The target was a NUDIX domain-containing protein from Rhodospirillales, possibly a single domain of a longer chain. Its site comprised an exposed strand edge, an adjacent helix bearing aromatic side chains, and the surrounding loops. Every structure and binding effect described here was predicted computationally, not measured.

The target sequence was: MDTVRNFPITGILKPADATAVIIWTPDGRYLMQVRDDIPGIFYPGHYGLFGGAREDGETFEECAIREVREELDLDIRGHLRPFTSCMLGFEPFGYGRVERVFFDCCLPEDALTGLVLTEGQRYELIDGETLLSMKRVTPYDAFALWQHINVRNSPAR

The starting design, a 67-residue minibinder, was: EEDFPYRYELDFNSPPAAELFRRWMLGPPDDDDEDERPTADELMRELAAAGAVRFPGDDELRRRLLR

Predicted structure:
């Protein structure tokens, strides 16, 4: 009986296969959504990536393109690179395993001006080293950002 | 989709890992002292120390988490 049912869980997430896009500039800044600061939503007022849950029949790439278009009115087709994926093992909490995949998308700063934001309060371009020291980044996006910031200058790719 | 150069797994089967999930990943603490929240770097190190993070086939990321 070492299952998650022995650990009370409040404010329960609805785990689902999802995608997010690390949109960044050649000079090392990251386009971040500042989430609405409204009580009762998930991680209010926190920084996160653009993305969302995959819909039936979509590939993860199609999901990424759709979500960024919906959220920013930005067409990233042809600019996506697969970056990292996370398998989230929620079995101890009574859920299945879900995958959250991350693409990156490097764009010049001038492609990121004048975006139409449809979700969240605002967007900000934030230097990668500053992001690593911030406390109000959603943990589900923070891990992928940590990876990206630590390997972006590596020749391993 | 299968050409992702990196991947990792989060596994909360151990009691320390489950506690970190409950404390920091289920939802933010209510109006708590900002100084008590971990940064992304700090949380990744704590998860790794609790055995919650695996990097199949990527020793470089593993080394950076462990210093």
């Amino acid at each position: 009986m070492d299952t998650v049912r022995n650990f009370p869980i409040t404010g329960i997430l609805k785990p689902a296969d999802a995608t997010a896009v690390i949109i960044w500039t050649p000079d090392g800044r990251y386009l971040m959504q500042v989430r609405d600061d409204i009580p009762g939503i998930f991680y209010p007022g926190h920084y996160g990536l653009f993305g969302g849950a995959r819909e039936d029949g979509e590939t993860f790439e199609e999901c990424a393109i759709r979500e960024v278009r919906e959220e920013l009115d930005l067409d990233i087709r042809g600019h996506l690179r697969p970056f990292t994926s996370c398998m989230l093992g929620f079995e101890p909490f009574g859920y299945g395993r879900v995958e959250r995949v991350f693409f990156d998308c490097c764009l010049p700063e001038d492609a990121l001006t004048g975006l139409v934001l449809t979700e969240g309060q605002r967007y900000e371009l934030i230097d990668g080293e500053t992001l690593l020291s911030m406390k109000r980044v959603t943990p589900y996006d923070a891990f992928a950002l940590w990876q990206h910031i630590n390997v972006r200058n590596s020749p391993a790719r | 989709e299968e050409d992702f150069p990196y991947r990792y797994e989060l596994d909360f089967n151990s009691p320390p890992a489950a506690e970190l999930f409950r404390r920091w990943m289920l939802g933010p603490p209510d109006d708590d002292d900002e100084d008590e929240r971990p940064t992304a770097d700090e949380l990744m190190r704590e998860l790794a120390a609790a055995g919650a993070v695996r990097f199949p086939g990527d020793d470089e990321l593993r080394r950076r988490l462990l210093r």

At the outset, binder Tyr6, Tyr8 and Leu10 paired through their backbones with the target between Phe83 and Gly89. The binder's first helix lay against target Phe90, Phe93 and Pro139, while its second and third helices met target Trp146. Each step applied mutations to the running best, initially the starting design.

Step 1 introduced Asp3Glu + Glu34Asp + Glu36Pro. Of the original residues, only Glu34 was firmly engaged, through a backbone hydrogen bond to target Lys135 and a salt bridge to target Arg136. These mutations weakened predicted binding. Neither Asp34 nor Pro36 of the binder held a steady contact, and the shorter acid may have been unable to reach the arginine, although its effect was not isolated.

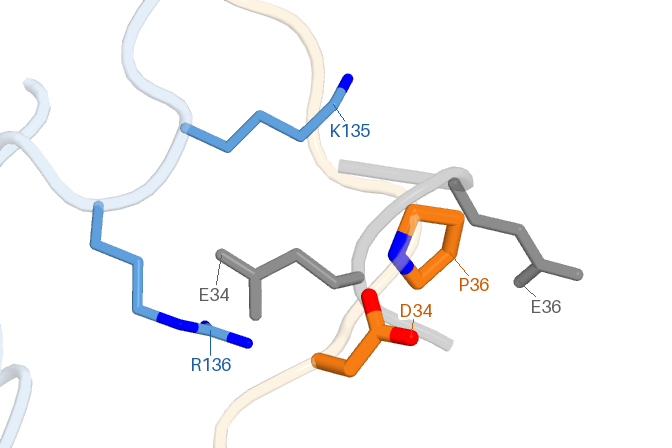
Glu34Asp + Glu36Pro near target Lys135 and Arg136, with old side chains in gray, new ones in orange and target residues in blue. Dashes in these pictures mark polar contacts in a single prediction; the text goes by what most predictions agree on, which may be fewer bonds.

Step 2 combined Tyr8Leu + Leu43Ala + Met44Phe. On the binder's strand, Tyr8 had packed against target Ser85, Cys86, Phe143 and Gln147; in its second helix, Leu43 had grazed target Pro139 and Met44 had met target Phe143 and Trp146. Relative to the running best, computed affinity increased, and all three mutations were carried forward. Binder Leu8 kept the strand pairing and touched target Cys86 and Phe143, the alanine made no steady contact, and binder Phe44 inherited the methionine's partners. A ring plausibly suited that aromatic surface, but the credit could not be divided.

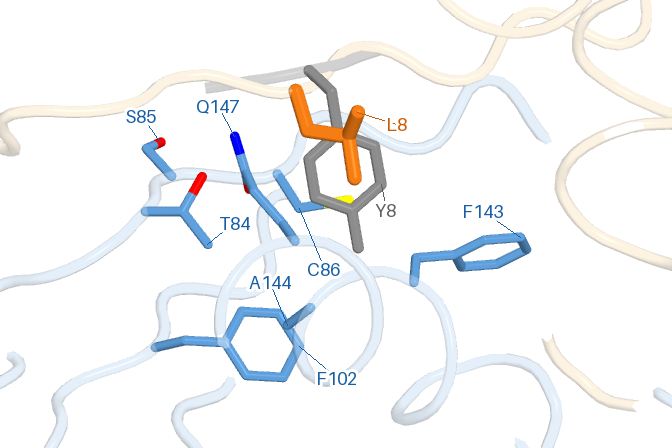
Tyr8Leu beside target Ser85, Cys86, Phe143 and Gln147.

Step 3 tested Pro5Ala + Tyr6His + Leu61Phe. Binder Pro5 and Tyr6 had together covered target Pro82 to Thr84, the tyrosine also reaching target Gln147, Val151 and Arg157, which binder Leu61 only brushed. The mutations were expected to lower affinity greatly. Binder Phe61 packed against target Gln147 and Val151, but the alanine offered only a backbone hydrogen bond and the histidine packed against target Phe83 alone. Strand pairing survived, suggesting that side-chain coverage mattered too.

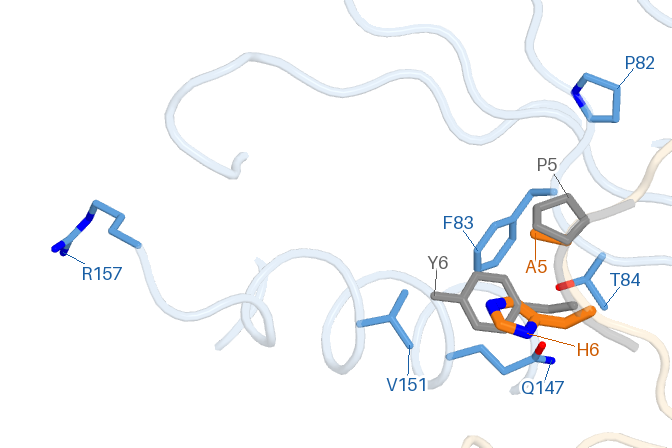
Pro5Ala + Tyr6His near target Pro82, Phe83, Thr84 and Val151.

Step 4 placed Ala40Val + Asp41Trp + Arg45Asp in the second helix. Binder Ala40 had shared a backbone hydrogen bond with target Met134, binder Asp41 had hydrogen-bonded to target Leu132 and Trp146, and the arginine had skimmed that tryptophan. The set weakened modelled binding. The valine reached target Val137 and Ala142, whereas binder Trp41 preserved packing without the aspartate's hydrogen bonds, a possible source of the decline.

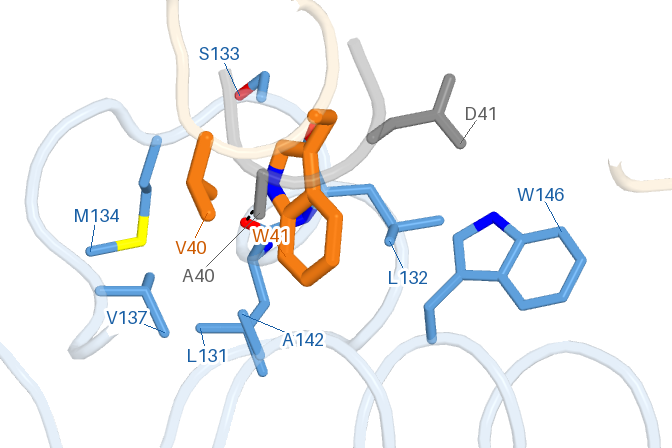
Ala40Val + Asp41Trp near target Leu132, Val137, Ala142 and Trp146.

Step 5 comprised Asp3Leu + Asp41Leu + Phe55His. Beyond the bonds of binder Asp41, the replaced residues had made only glancing contacts, binder Asp3 with target Pro82 and binder Phe55 with target Trp146 and Gln147. Against the running best, predicted affinity fell sharply. No reliable bound arrangement emerged, so there were no new contacts from which to infer a cause.

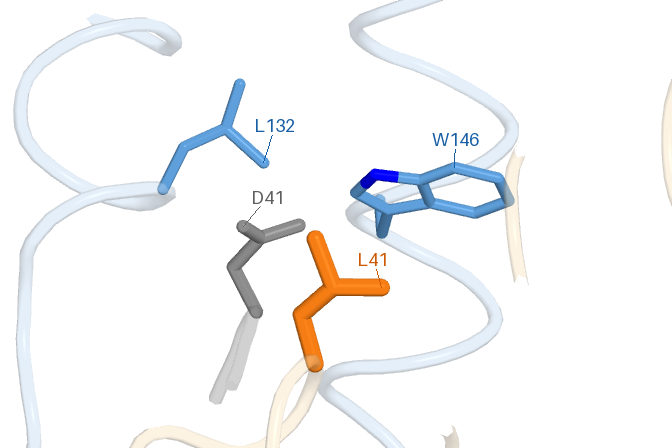
Asp41Leu with target Leu132 and Trp146.

Step 6 introduced Glu34Gln + Ala40Tyr + Leu66Ile. The glutamate had engaged target Lys135 and Arg136, the alanine target Met134, and the leucine target Trp146. These mutations were expected to leave affinity essentially intact, and the running best stood. Binder Tyr40 packed widely, including against target Leu132, Val137, Ala142 and Trp146, while binder Gln34 lost steady contact. Gain and loss may have cancelled.

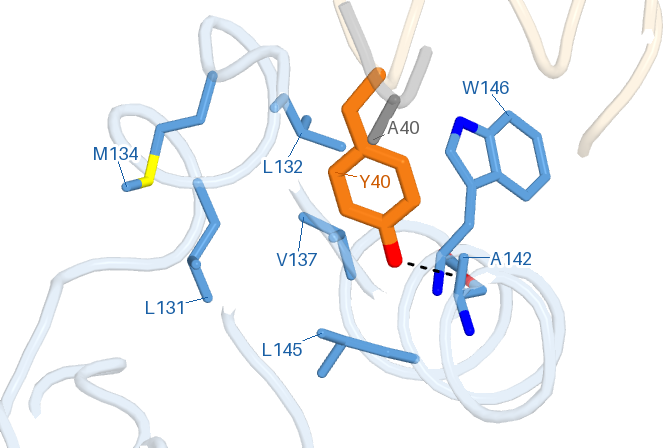
Ala40Tyr among target Leu132, Val137, Ala142, Leu145 and Trp146.

Step 7 applied Phe4Asp + Glu9Leu + Ala40Val. Binder Phe4, just before the strand, had rested on target Pro82 to Ser85, Val101 and Phe103. The glutamate had grazed target Met87 and Arg97, and the alanine had bonded to target Met134. The combination greatly weakened predicted binding. Although the valine added packing, binder Asp4 scarcely reached target Phe83, the leucine found no steady partner, and the binder shifted, losing some strand pairing. Replacing a ring with a charge on a hydrophobic patch was the likeliest cause.

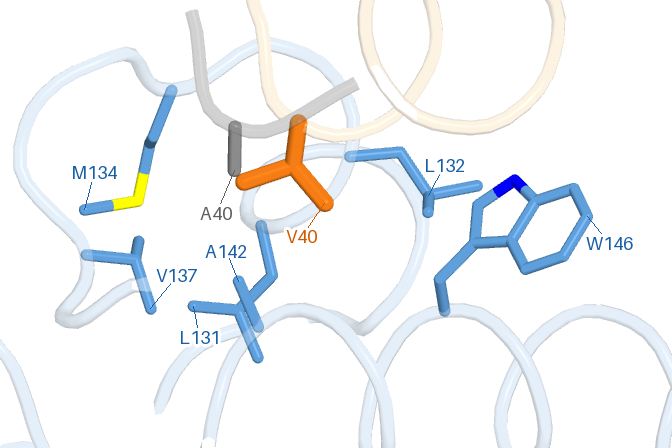
Ala40Val near target Leu132, Met134, Val137 and Ala142.

Step 8 tested Leu10Ile + Trp24Phe + Met25Asn. Binder Leu10 had touched target Cys86, Leu88 and Phe143. In the first helix, the tryptophan had met target Pro139, Ala142 and Phe143, and the methionine target Ile9, Tyr43 and Pro139. Computed affinity dropped far below that of the running best. The isoleucine preserved its predecessor's contacts, but binder Phe24 retained only target Pro139 and binder Asn25 only target Tyr43, suggesting that the helix had lost hydrophobic support.

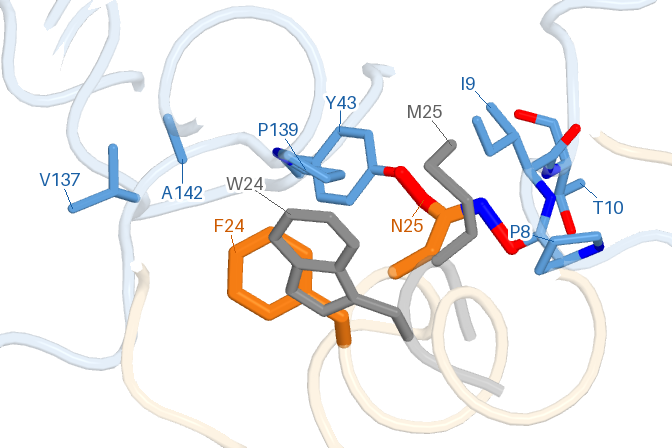
Trp24Phe + Met25Asn near target Ile9, Tyr43, Pro139 and Ala142.

Step 9 combined Arg37Asp + Pro38Glu + Phe44Val. In the binder's long loop, Arg37 had formed a backbone hydrogen bond to target Lys135, which the proline brushed; binder Phe44 had lain against target Phe143 and Trp146. The mutations were expected to lower affinity. Binder Asp37 lost the hydrogen bond, and binder Val44 kept both aromatic partners but probably covered them less fully. Either change could have contributed.

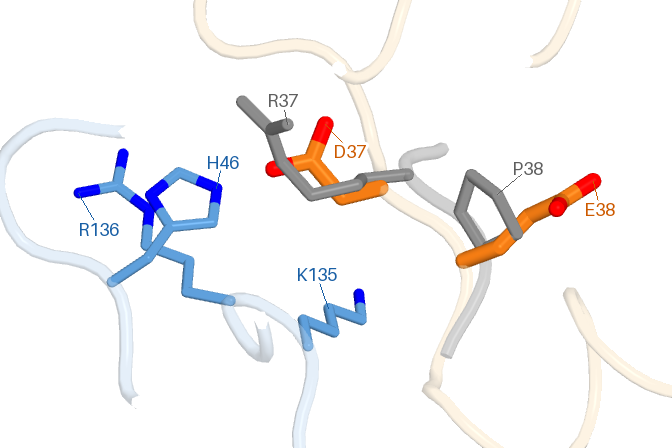
Arg37Asp + Pro38Glu beside target His46, Lys135 and Arg136.

Step 10 made Ala40Val alone, where the alanine had offered only its backbone hydrogen bond to target Met134. The mutation strengthened predicted binding and joined the running best. The valine kept that bond, added a backbone bond to target Leu132, and packed against target Leu132, Val137, Ala142 and Trp146. It apparently filled a hydrophobic recess, implying that the declines in steps 4 and 7 arose from the accompanying mutations.

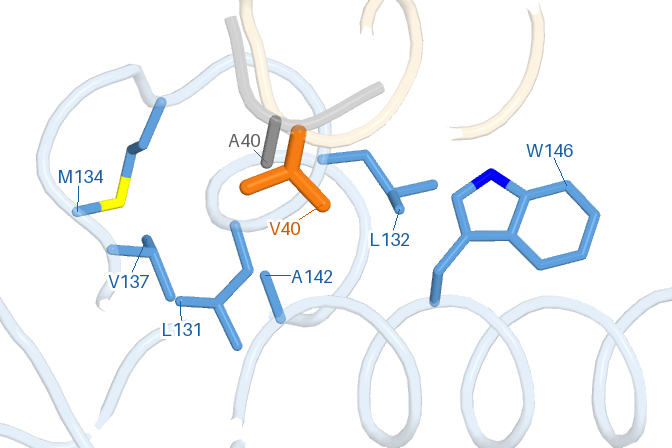
Ala40Val among target Leu132, Met134, Val137, Ala142 and Trp146.

Step 11 introduced Pro29Leu at a loop position that had no steady target contact. With the running best as reference, modelled affinity was roughly maintained, and the mutation was not kept. The leucine merely grazed target Pro44 and Arg136, probably burying too little surface to matter.

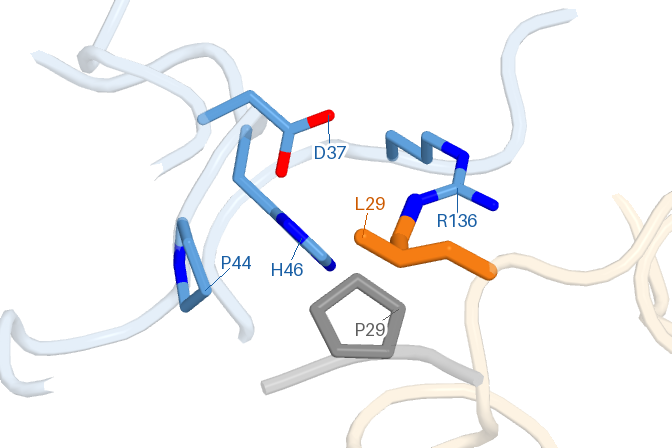
Pro29Leu near target Pro44, His46 and Arg136.

Step 12 isolated Met25Asn. In the running best, the methionine had packed against target Phe7, Tyr43 and Pro139, with a backbone hydrogen bond to the tyrosine. The mutation was expected to lower affinity. The asparagine retained only packing against target Tyr43, and the binder moved on the site. A short polar amide seemed a poor substitute for a flexible nonpolar chain spanning several target residues.

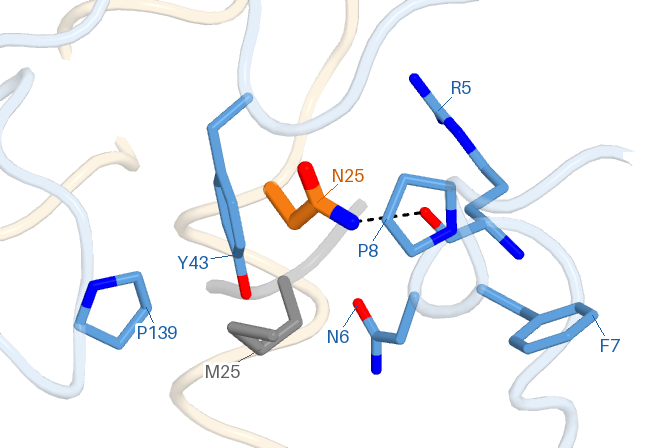
Met25Asn beside target Phe7, Tyr43 and Pro139.

Step 13 applied Tyr6Phe + Phe21Ile + Phe44Met. Binder Tyr6 had touched target Phe83, Thr84 and Val151; binder Phe21, target Phe90, Phe93, Pro139 and Phe143; and binder Phe44, target Phe143 and Trp146. The set weakened computed binding. Binder Phe6 no longer reached target Val151, and binder Ile21 kept only target Phe93, while the methionine retained both partners. Thinner packing was a plausible explanation, though no single mutation could be blamed.

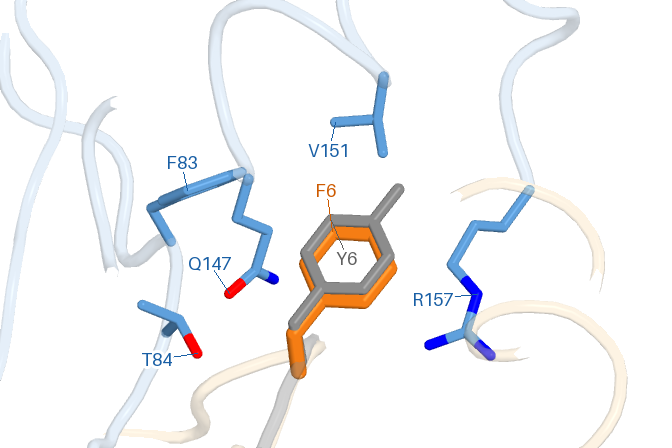
Tyr6Phe near target Phe83, Thr84 and Val151.

Step 14 comprised Leu10Ile + Phe21Leu + Trp24Phe. The leucine had met target Leu88 and Phe143, the phenylalanine target Phe90, Phe93, Pro139 and Phe143, and the tryptophan target Pro139, Ala142 and Phe143. Predicted affinity rose above that of the running best, and all three mutations were adopted. Binder Ile10 preserved its position's contacts, binder Leu21 gave up only target Phe143, and binder Phe24 added target Val137. The smaller hydrophobic side chains may have seated the first helix better. Because Leu10Ile + Trp24Phe had also appeared in step 8, this result, together with step 12, implicated Met25Asn in that earlier loss.

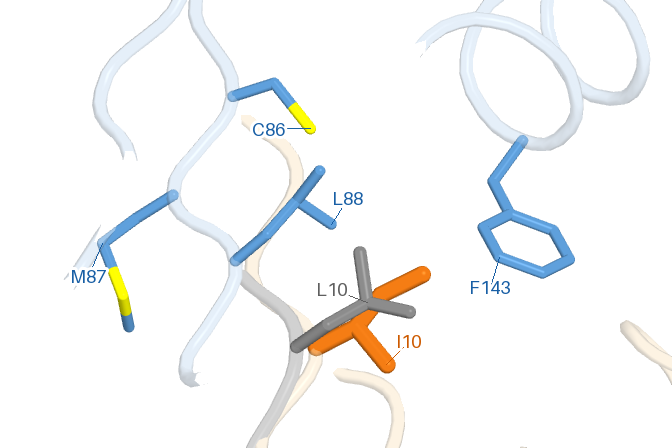
Leu10Ile beside target Cys86, Met87, Leu88 and Phe143.

Step 15 tested Met25Ser, replacing a side chain that now lay against target Ile9, Tyr43 and Pro139. The mutation was expected to lower affinity. The serine hardly reached target Tyr43, and the binder shifted. As with asparagine, a small polar residue appeared unable to bridge this largely nonpolar surface.

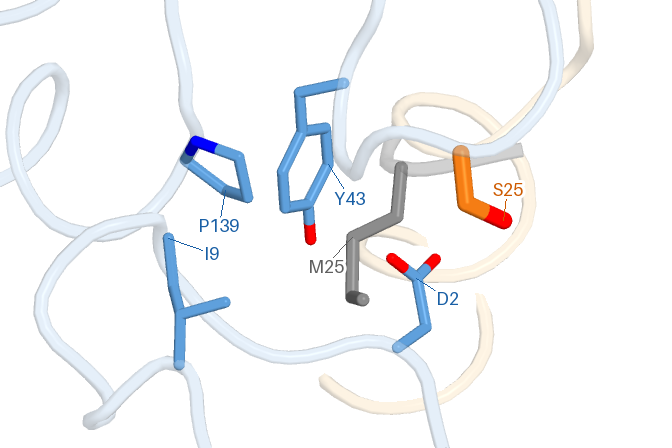
Met25Ser near target Asp2, Ile9, Tyr43 and Pro139.

Step 16 combined Met25Ser + Pro29Ala + Asp35Glu. The methionine had the contacts just described, while binder Pro29 had skimmed target Thr3 to Arg5 and binder Asp35 had made a backbone hydrogen bond to target Lys135. These mutations severely weakened modelled binding. The binder again shifted, with the serine touching only target Tyr43, the alanine brushing target Arg136 and the glutamate losing the bond. The larger decline than with Met25Ser alone suggested an added cost from the loop mutations.

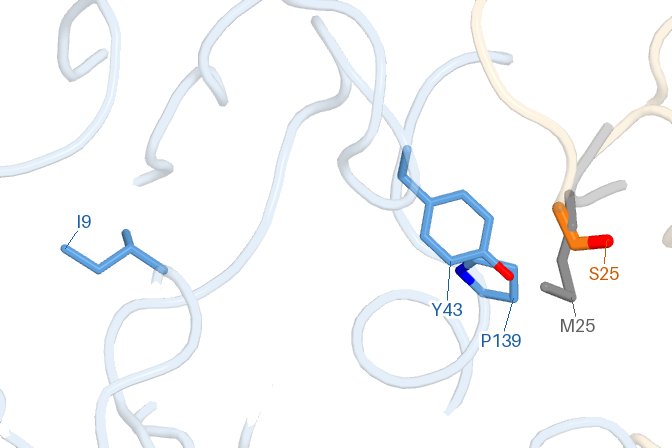
Met25Ser with target Ile9, Tyr43 and Pro139.

Step 17 introduced Arg37Tyr + Pro38Gly + Arg64Lys. Binder Arg37 had hydrogen-bonded to target His46 and Lys135, with the proline grazing that lysine. In the third helix, binder Arg64 had bonded to the backbone of target Ser154 and touched target Ala156. Relative to the running best, computed affinity decreased steeply. Binder Tyr37 kept only packing against target Lys135, whereas binder Lys64 still bonded to target Ser154 and now met target Val151. Lost hydrogen bonds in the loop, perhaps compounded by glycine's flexibility, could have been responsible.

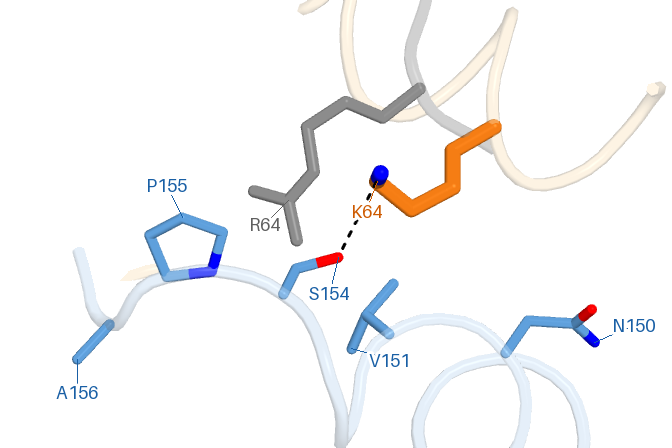
Arg64Lys near target Val151, Ser154 and Ala156.

Step 18 made Arg7Ile on the strand, where the arginine had only lightly touched target Thr84 and Ser85. The mutation was expected to leave affinity about the same and was not retained. The isoleucine made equally marginal contact, suggesting that this side chain contributed little to the interface.

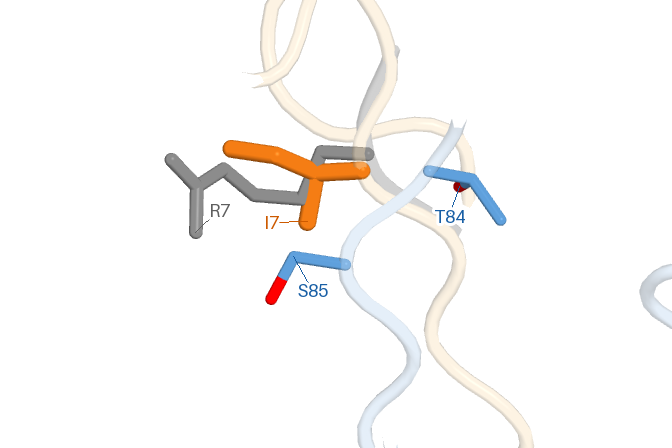
Arg7Ile beside target Thr84 and Ser85.

The overall best design came from step 14 and carried Tyr8Leu + Leu10Ile + Phe21Leu + Trp24Phe + Ala40Val + Leu43Ala + Met44Phe. Its predicted binding was far better than that of the starting design, and its interface was modelled with confidence.

Its sequence was: EEDFPYRLEIDFNSPPAAELLRRFMLGPPDDDDEDERPTVDEAFRELAAAGAVRFPGDDELRRRLLR

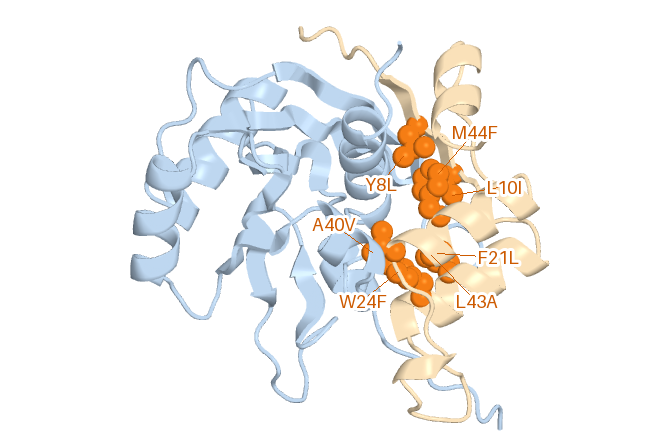
The final complex, with the target in pale blue, the binder in pale orange and side chains that differ from the start as orange spheres.

Taken together, the predictions favored a binder that paired its strand with the target from Phe83 to Gly89 and covered the neighboring hydrophobic surface. On the binder, this meant aromatic residues at positions 4 and 6 and aliphatic ones at 8 and 10. Its first helix fared best with Leu21, Phe24 and the long, nonpolar Met25 gathered around target Pro139. Its second helix fared best with a compact hydrophobic Val40, a hydrogen-bonding Asp41 and an aromatic Phe44, all meeting target Trp146. The evidence was most direct for binder positions 25 and 40, which were mutated alone; the other preferences were inferred from combinations.

The predictions also favored preserving binder Glu34, Asp35 and Arg37, whose polar contacts held the long loop against target His46, Lys135 and Arg136. Hydrophobic replacements at the peripheral binder positions 7 and 29 brought no clear computed gain. The changes to avoid were short polar residues at binder position 25 and, less certainly, a charge at 4, reduced side-chain coverage at 5 and 6, and replacements that gave up the hydrogen bonds of the loop or of position 41.